The target is a glutaredoxin domain-containing protein from Microbacterium. Its site spans a partly acidic helix, the tail that follows it, a neighbouring loop and an arginine-rich stretch of another helix. The binder is an antibody Fv. Nothing here has been measured: every structure and every effect on binding is a computed prediction.

Target sequence: MSVVTVWTKPGCGPCAAVKTALTAAKVPFVERDLSAPDAAEDLKRFQRRGLASTPITEYSVKAVPGLLPSEIGEVIDLWRSDHHVEQT

Starting binder: VH: EVKLVESEGGLVQPGSSMKFSCTASGFTFSNKIMAWVRQVPGKGLEWVANIGLSGKYIDYLDSLKSRFIISRDNAKNILYLQMSSLKSEDTATYYCARIGKYMVLSYWGQGTTLTVSS VL: DIVMTQSQKFMSTSVGDRVSVTCKASQNIDDYLAWYQQKPGQSPKALIYSASKRASGVPDRFTGSGSGTDFTLTINNVQSEDLAYFCQQLNYRPGTFGGGTKLEIK

In silico complex, binder last:
Amino acid sequence: MSVVTVWTKPGCGPCAAVKTALTAAKVPFVERDLSAPDAAEDLKRFQRRGLASTPITEYSVKAVPGLLPSEIGEVIDLWRSDHHVEQT
Amino acid sequence: EVKLVESEGGLVQPGSSMKFSCTASGFTFSNKIMAWVRQVPGKGLEWVANIGLSGKYIDYLDSLKSRFIISRDNAKNILYLQMSSLKSEDTATYYCARIGKYMVLSYWGQGTTLTVSS
Amino acid sequence: DIVMTQSQKFMSTSVGDRVSVTCKASQNIDDYLAWYQQKPGQSPKALIYSASKRASGVPDRFTGSGSGTDFTLTINNVQSEDLAYFCQQLNYRPGTFGGGTKLEIK
Repeated sequence: MSVVTVWTKPGCGPCAAVKTALTAAKVPFVERDLSAPDAAEDLKRFQRRGLASTPITEYSVKAVPGLLPSEIGEVIDLWRSDHHVEQT
Repeated sequence: EVKLVESEGGLVQPGSSMKFSCTASGFTFSNKIMAWVRQVPGKGLEWVANIGLSGKYIDYLDSLKSRFIISRDNAKNILYLQMSSLKSEDTATYYCARIGKYMVLSYWGQGTTLTVSS
Repeated sequence: DIVMTQSQKFMSTSVGDRVSVTCKASQNIDDYLAWYQQKPGQSPKALIYSASKRASGVPDRFTGSGSGTDFTLTINNVQSEDLAYFCQQLNYRPGTFGGGTKLEIK
């Protein structure tokens, strides 16, 4: 099963807030550097979607920019749905 | 075993309101993202809205956002679509759907038809 | 919005044939493509997700292929009449559908 990816860059203050939110929600994630040379194709695919700046929180087909709780929540809900985590 | 059953459709006049419900069974409703999709005669399928597990996170087709409200009742296993200020272009068969892996519409209800006509 | 084009609205075929239904995206959607089957008077049913992965219970005579902009649903051993097939892209909001391809079985 895929995991949530938080795309960051060096010096990204808001990236820490996203990682804190995922940790509090008990959603496992990996961190990747979007400025790294091996992320060049990932940067291109995000740019095609209008996503040019970090943080980007990605899972499955969902990729959301920034710190908006509603958008991070959509990623969390998709991950929880795939892993059968109930919301009652 | 998964079953989605939409409430009865109808014929309404432009400017009217209508509310559809969808009763879910055969799965844990509260751990699935749910959707409404409509099939417009002659034009095909169009996504309407998604709603997250608790009902907190919602996404609409932009053109419908001001007139349509999706909601859910996890205690009763019911998905809702409230539609207001209805127009003739809202004439369609409306499907309740369960979202699966990769946001695919994995299970669909039988559909319910709304006709908006003068 | 991403336009999904199914250029053939109708295709004539016979029971036992192999047929290919195509879908073209107006821009690169990677492999975020689903295929649905709809019988007359019924709701759509999911066949393929992620361009090539079969949904639960879908027989292996249905095969999805392609990535980027050009996608194909291959149906081996055609068995049913009056079936329609729709693609949907899921890479860009809103997730848009192709216009559908209806098989006419002679």

H: and L: mark the binder's heavy and light chains, numbered sequentially rather than by an antibody scheme, and residues without a prefix belong to the target. Each design is compared with the parent sequence, meaning the best one so far.

H:S54, in CDR-H2, only grazes Q87 in the target's tail. How does H:S54V change binding? It erodes predicted binding sharply, and the complex has no reliable pose. So light a contact hardly explains this, though a branched, nonpolar valine may sit badly in the loop.

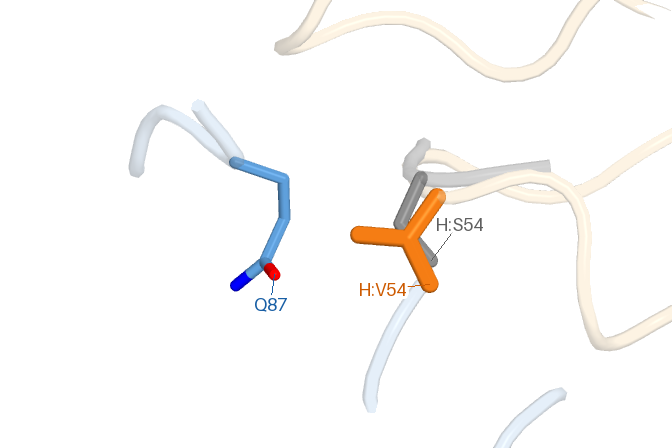
H:S54V near Q87, laid onto the parent's pose, with the old side chain gray, the new one orange and target residues blue. In every panel, a dashed line is a polar contact in that particular model; the text goes by what most predictions agree on, which may be fewer bonds.

Does H:S54D, which puts a negative charge in place of the same serine near Q87, enhance binding? No, it greatly reduces predicted binding, again leaving the pose uncertain. With both a nonpolar and a charged replacement faring poorly, the loop may need something small and neutral here.

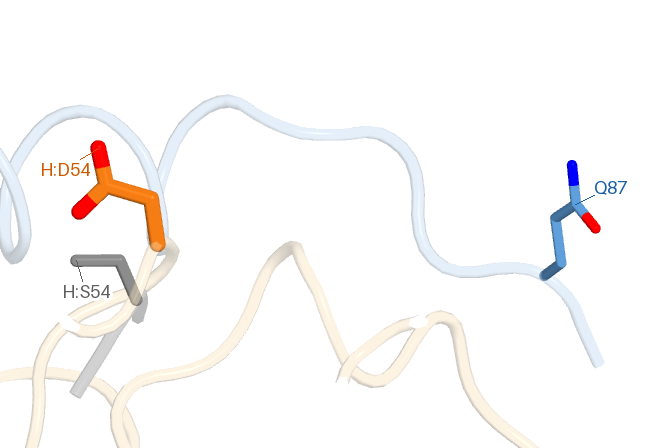
H:S54D beside Q87.

H:L53 packs against D77 and R80, and its backbone hydrogen-bonds to D77. In CDR-H3, H:G100 brushes D82 and H:Y102 rests on V61. Does a design with H:L53N, H:G100L and H:Y102F retain less affinity than the parent sequence? Yes, it is predicted to retain far less, and it cannot be placed with confidence. Lost leucine packing or crowding at the former glycine could be responsible, but the edits cannot be separated.

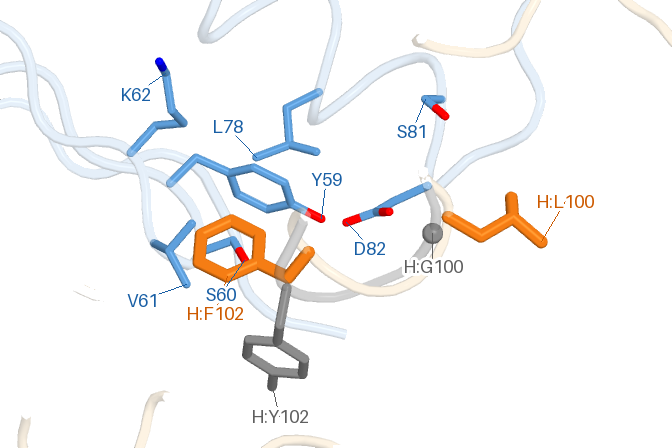
H:Y102F and H:G100L laid onto the parent's pose, near S60, V61, L78 and D82.

What happens to binding when H:Y102A alone removes the ring that rests on V61? It likely goes up, and this design becomes the parent sequence. The alanine makes only glancing contact with S60 and V61. Perhaps the tyrosine is too bulky for CDR-H3 to settle comfortably against this target loop.

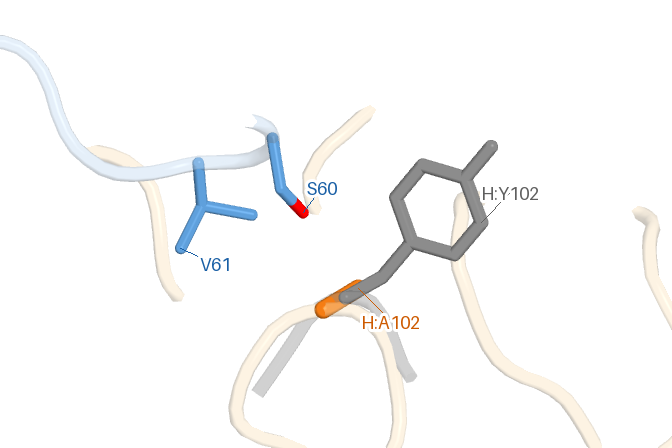
H:Y102A beside S60 and V61.

In CDR-H2, H:L53 holds D77, H:Y57 lies against S70 and G73, and H:I58 skims E74. What are H:L53H, H:Y57H and H:I58R together likely to do to binding? They likely diminish it greatly, and no dependable pose emerges. Arginine and histidine might seem natural partners for an acidic helix, but this loop may rely more on shape and nonpolar packing.

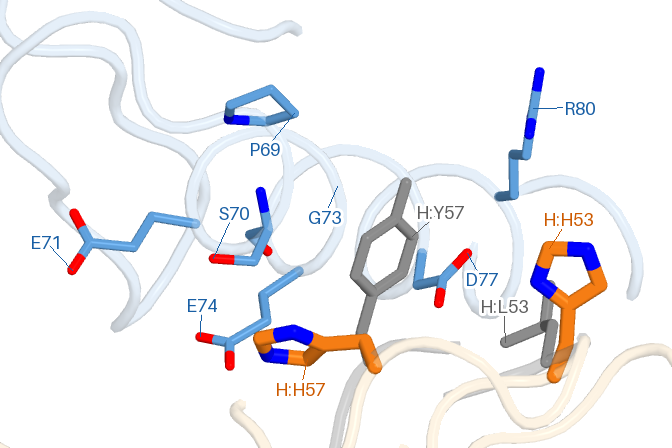
H:Y57H and H:L53H laid onto the parent's pose, near S70, G73, E74, D77 and R80.

How does H:A102E, replacing the alanine that brushes S60 and V61, change binding? It erodes predicted binding severely, even though the glutamate forms a hydrogen bond to S60. One such bond probably cannot repay the cost of fitting a larger, charged group beside nonpolar V61.

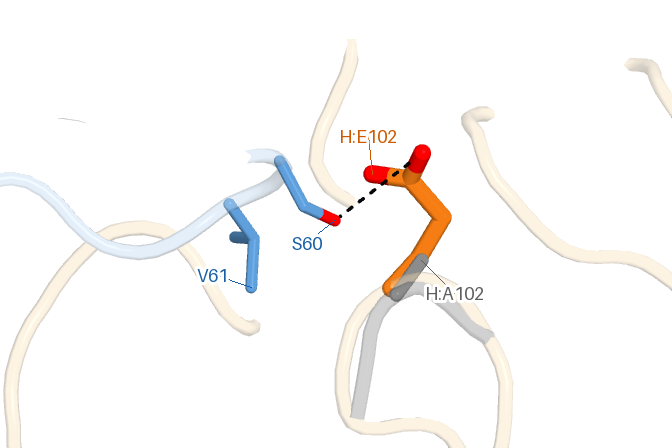
H:A102E beside S60 and V61.

L:N91, in CDR-L3, packs against R49 and hydrogen-bonds to it through both backbone and side chain. Does L:N91S enhance binding? No, predicted binding is essentially unaltered, so the parent sequence stays. Serine keeps the backbone bond, and L:Y32 now leans on R49, which may make up for the lost side-chain contacts.

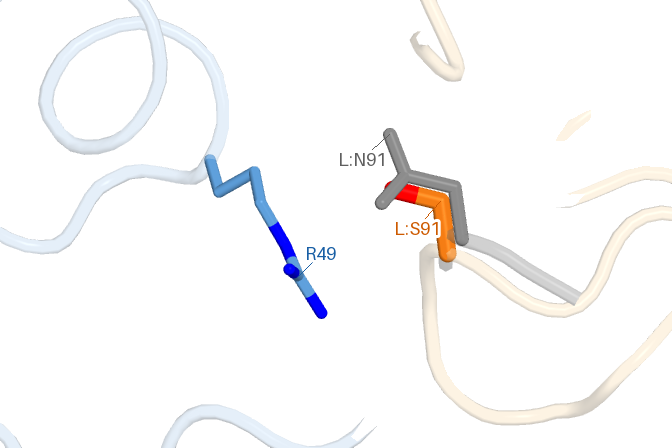
L:N91S beside R49.

L:D30, in CDR-L1, forms a salt bridge with R48. Does the L:D30F design retain less affinity than the parent sequence? Yes, far less by prediction, and its pose is unresolved. Trading a negative charge for a bulky nonpolar ring probably suits the cluster of R45, R48 and R49 poorly.

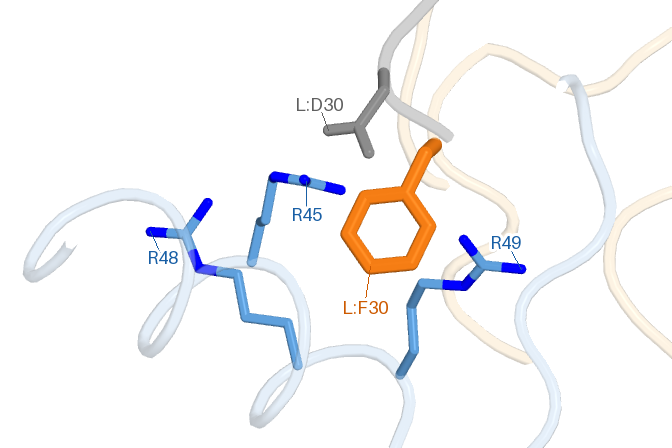
L:D30F near R45, R48 and R49.

H:N31, in CDR-H1, packs against H84 and bonds to S81 through its backbone. L:Y32 rests on V61, and L:N91 holds R49. What happens to binding with H:N31Q, L:Y32F and L:N91S? It likely goes up, and all three edits pass into the parent sequence. Glutamine and phenylalanine keep their predecessors' contacts, while serine keeps just the backbone bond. Nearby, H:T28 gains packing against H84 and hydrogen bonds to H84 and E86, so a better hold on the tail may explain the gain. L:N91S made no clear difference alone, which points to the other two edits or to the combination.

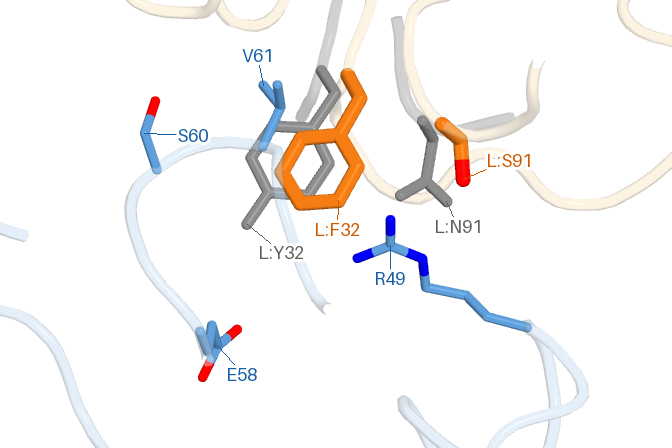
L:Y32F and L:N91S near R49, E58, S60 and V61.

H:Y57 lies against S70 and G73, L:D30 pairs with R48, and L:L33 has no lasting contact with the target. What are H:Y57L, L:D30E and L:L33V likely to do to binding? They likely enhance it, and this design becomes the parent sequence. H:L57 extends its packing to E74, and L:F32 picks up S60, while L:V33 stays out of contact. L:E30 gives up the salt bridge and merely skims R45 and R49, so that bridge appears dispensable, at least when a negative charge remains. A closer fit along the helix may help, though no single edit can claim the credit.

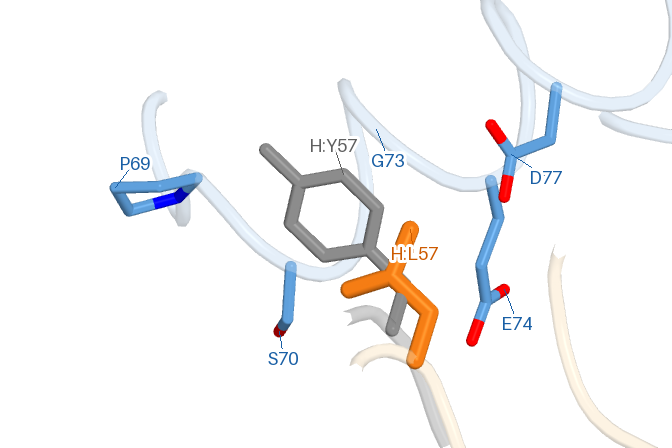
H:Y57L near S70, G73, E74 and D77.

H:I33, in CDR-H1, packs against D77 and L78. H:G52, in CDR-H2, just reaches D77, and the backbone of L:S91 bonds to R49. How do H:I33M, H:G52D and L:S91T change binding? They erode predicted binding heavily. H:D52 brings its negative charge close to D77, H:M33 keeps only L78, and L:T91 loses the backbone bond. H:L53 also loses its bond to D77 and its packing on R80, and H:M103 parts from L78. Repulsion may be pushing the heavy chain off the helix, although the other edits could contribute.

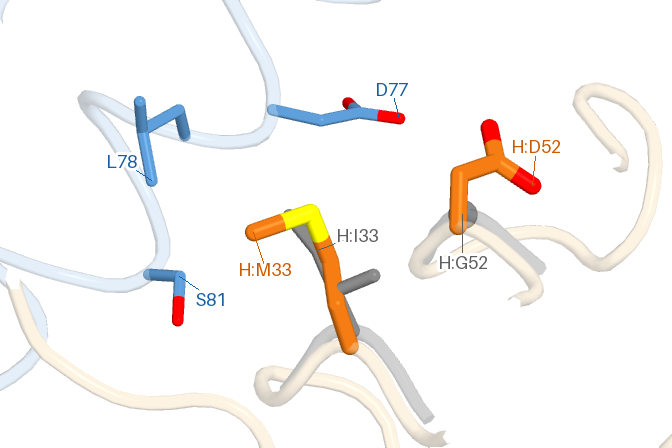
H:I33M and H:G52D near D77, L78 and S81.

H:I33 sits on D77 and L78, H:L53 on D77 and R80, and H:A102 lightly on S60 and V61. Does combining H:I33L, H:L53I and H:A102M enhance binding? No, it greatly reduces predicted binding. H:L33 keeps both partners, H:M102 packs against S60 and V61, and H:L57 gains D77. However, H:I53 loses R80, L:N28 loses R48 and L:F32 loses S60. Renewed bulk at H:102 may displace the light chain, but this design does not isolate that edit.

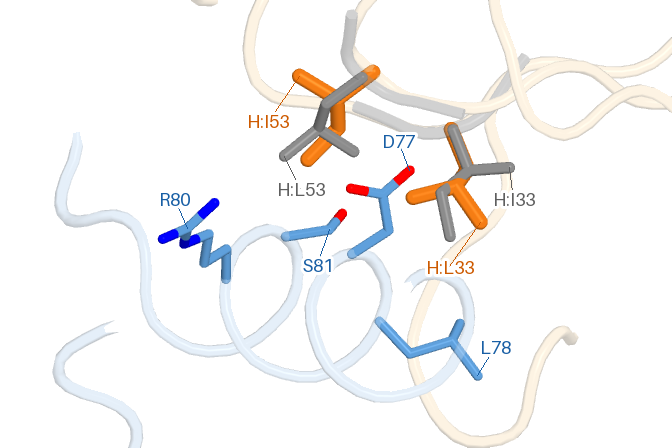
H:L53I and H:I33L near D77, L78, R80 and S81.

H:L53 covers D77 and R80, while in CDR-L3, L:L90 grazes V61 and L:Y92 packs against R49. Does a design with H:L53I, L:L90R and L:Y92L retain less affinity than the parent sequence? Yes, it is predicted to retain less. L:R90 packs against V61, but H:I53 lets go of R80, L:L92 hardly reaches R49, and L:F32 loses S60. An aromatic ring can lie flat against arginine as leucine cannot, which may account for part of the decline.

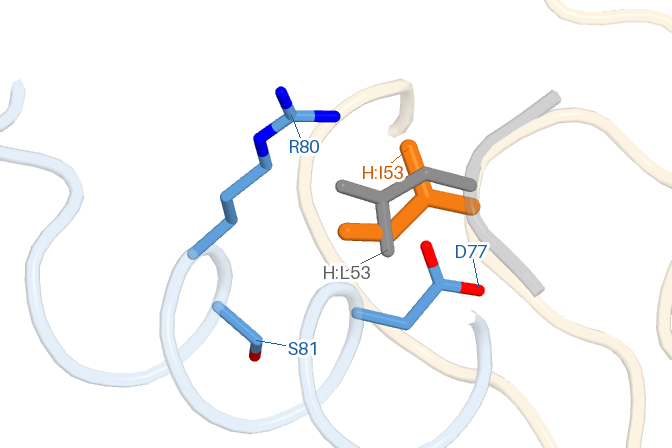
H:L53I near D77, R80 and S81.

H:L53 rests on D77 and R80, H:L57 on S70, G73 and E74, and L:S91 bonds to R49. What happens to binding with H:L53I, H:L57F and L:S91G? It likely goes down, and the parent sequence stays. All three positions keep their contacts and H:F57 adds D77, while L:F32 loses S60. The contacts offer little explanation, though glycine may loosen CDR-L3.

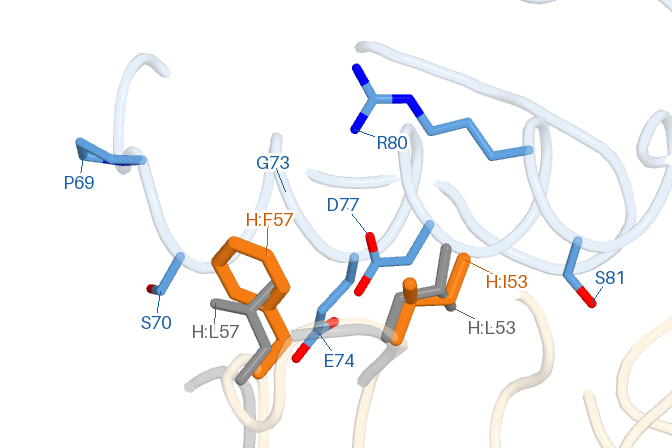
H:L57F and H:L53I near S70, G73, E74, D77 and R80.

What is H:G52S, which adds a small side chain where glycine just reaches D77, likely to do to binding? It likely diminishes it. The serine itself still only brushes D77, but H:I33 loses that residue, and H:L53 loses both its backbone bond and R80. Since even a neutral side chain disturbs these neighbours, glycine probably provides the room or backbone shape that lets the loop sit against the helix.

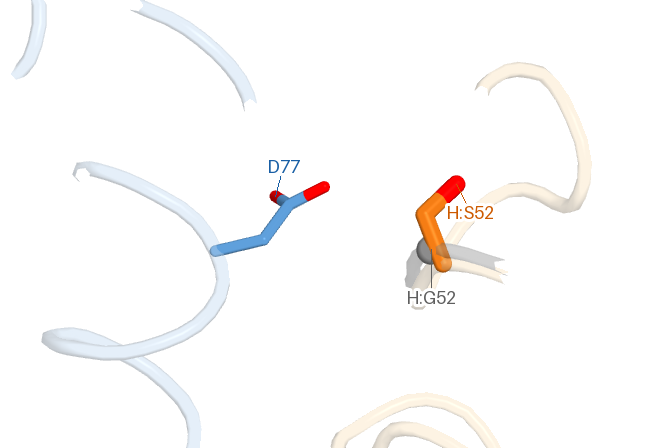
H:G52S beside D77.

The best design overall carries H:N31Q, H:Y57L, H:Y102A, L:D30E, L:Y32F, L:L33V and L:N91S. It is predicted to bind far better than the starting binder, with a confidently modelled interface.

Final binder: VH: EVKLVESEGGLVQPGSSMKFSCTASGFTFSQKIMAWVRQVPGKGLEWVANIGLSGKLIDYLDSLKSRFIISRDNAKNILYLQMSSLKSEDTATYYCARIGKAMVLSYWGQGTTLTVSS VL: DIVMTQSQKFMSTSVGDRVSVTCKASQNIEDFVAWYQQKPGQSPKALIYSASKRASGVPDRFTGSGSGTDFTLTINNVQSEDLAYFCQQLSYRPGTFGGGTKLEIK

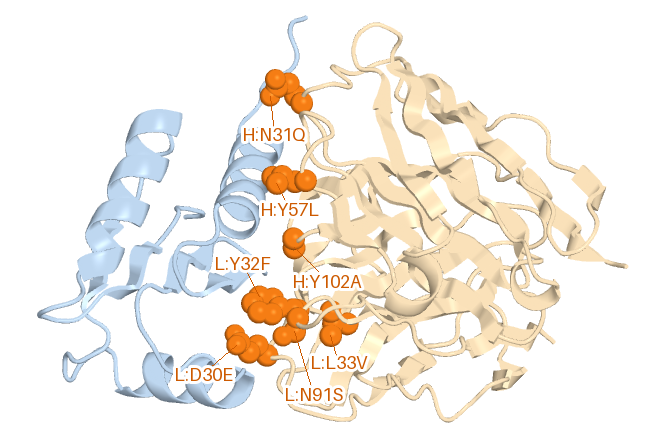
The whole final complex, with the target pale blue, the binder pale orange and the side chains that differ from the start as orange spheres.

The predictions favor aliphatic side chains along the acidic helix: H:I33 on D77 and L78, H:L53 on D77 and R80, and H:L57 on S70, G73 and E74, with glycine at H:52 and serine at H:54. Polar H:T28, H:Q31 and H:K32 hold the helix end and tail at S81, H84 and E86. Around V61, they favor a small H:A102 alongside the nonpolar packing of H:M103 and L:F32. At the arginines, L:N28 meets R48, the ring of L:Y92 and the backbone of L:S91 meet R49, and L:30 is best kept acidic. L:R93 adds a salt bridge to E74, although it lies near the like charge of K62.

The predictions argue against a side chain at H:52, bulk or charge at H:54 and H:102, and phenylalanine at L:30. Every design that replaces H:L53 also fares worse, though that position never changes alone. An extra contact at an edited residue is no guarantee of stronger predicted binding, especially when its neighbours lose theirs.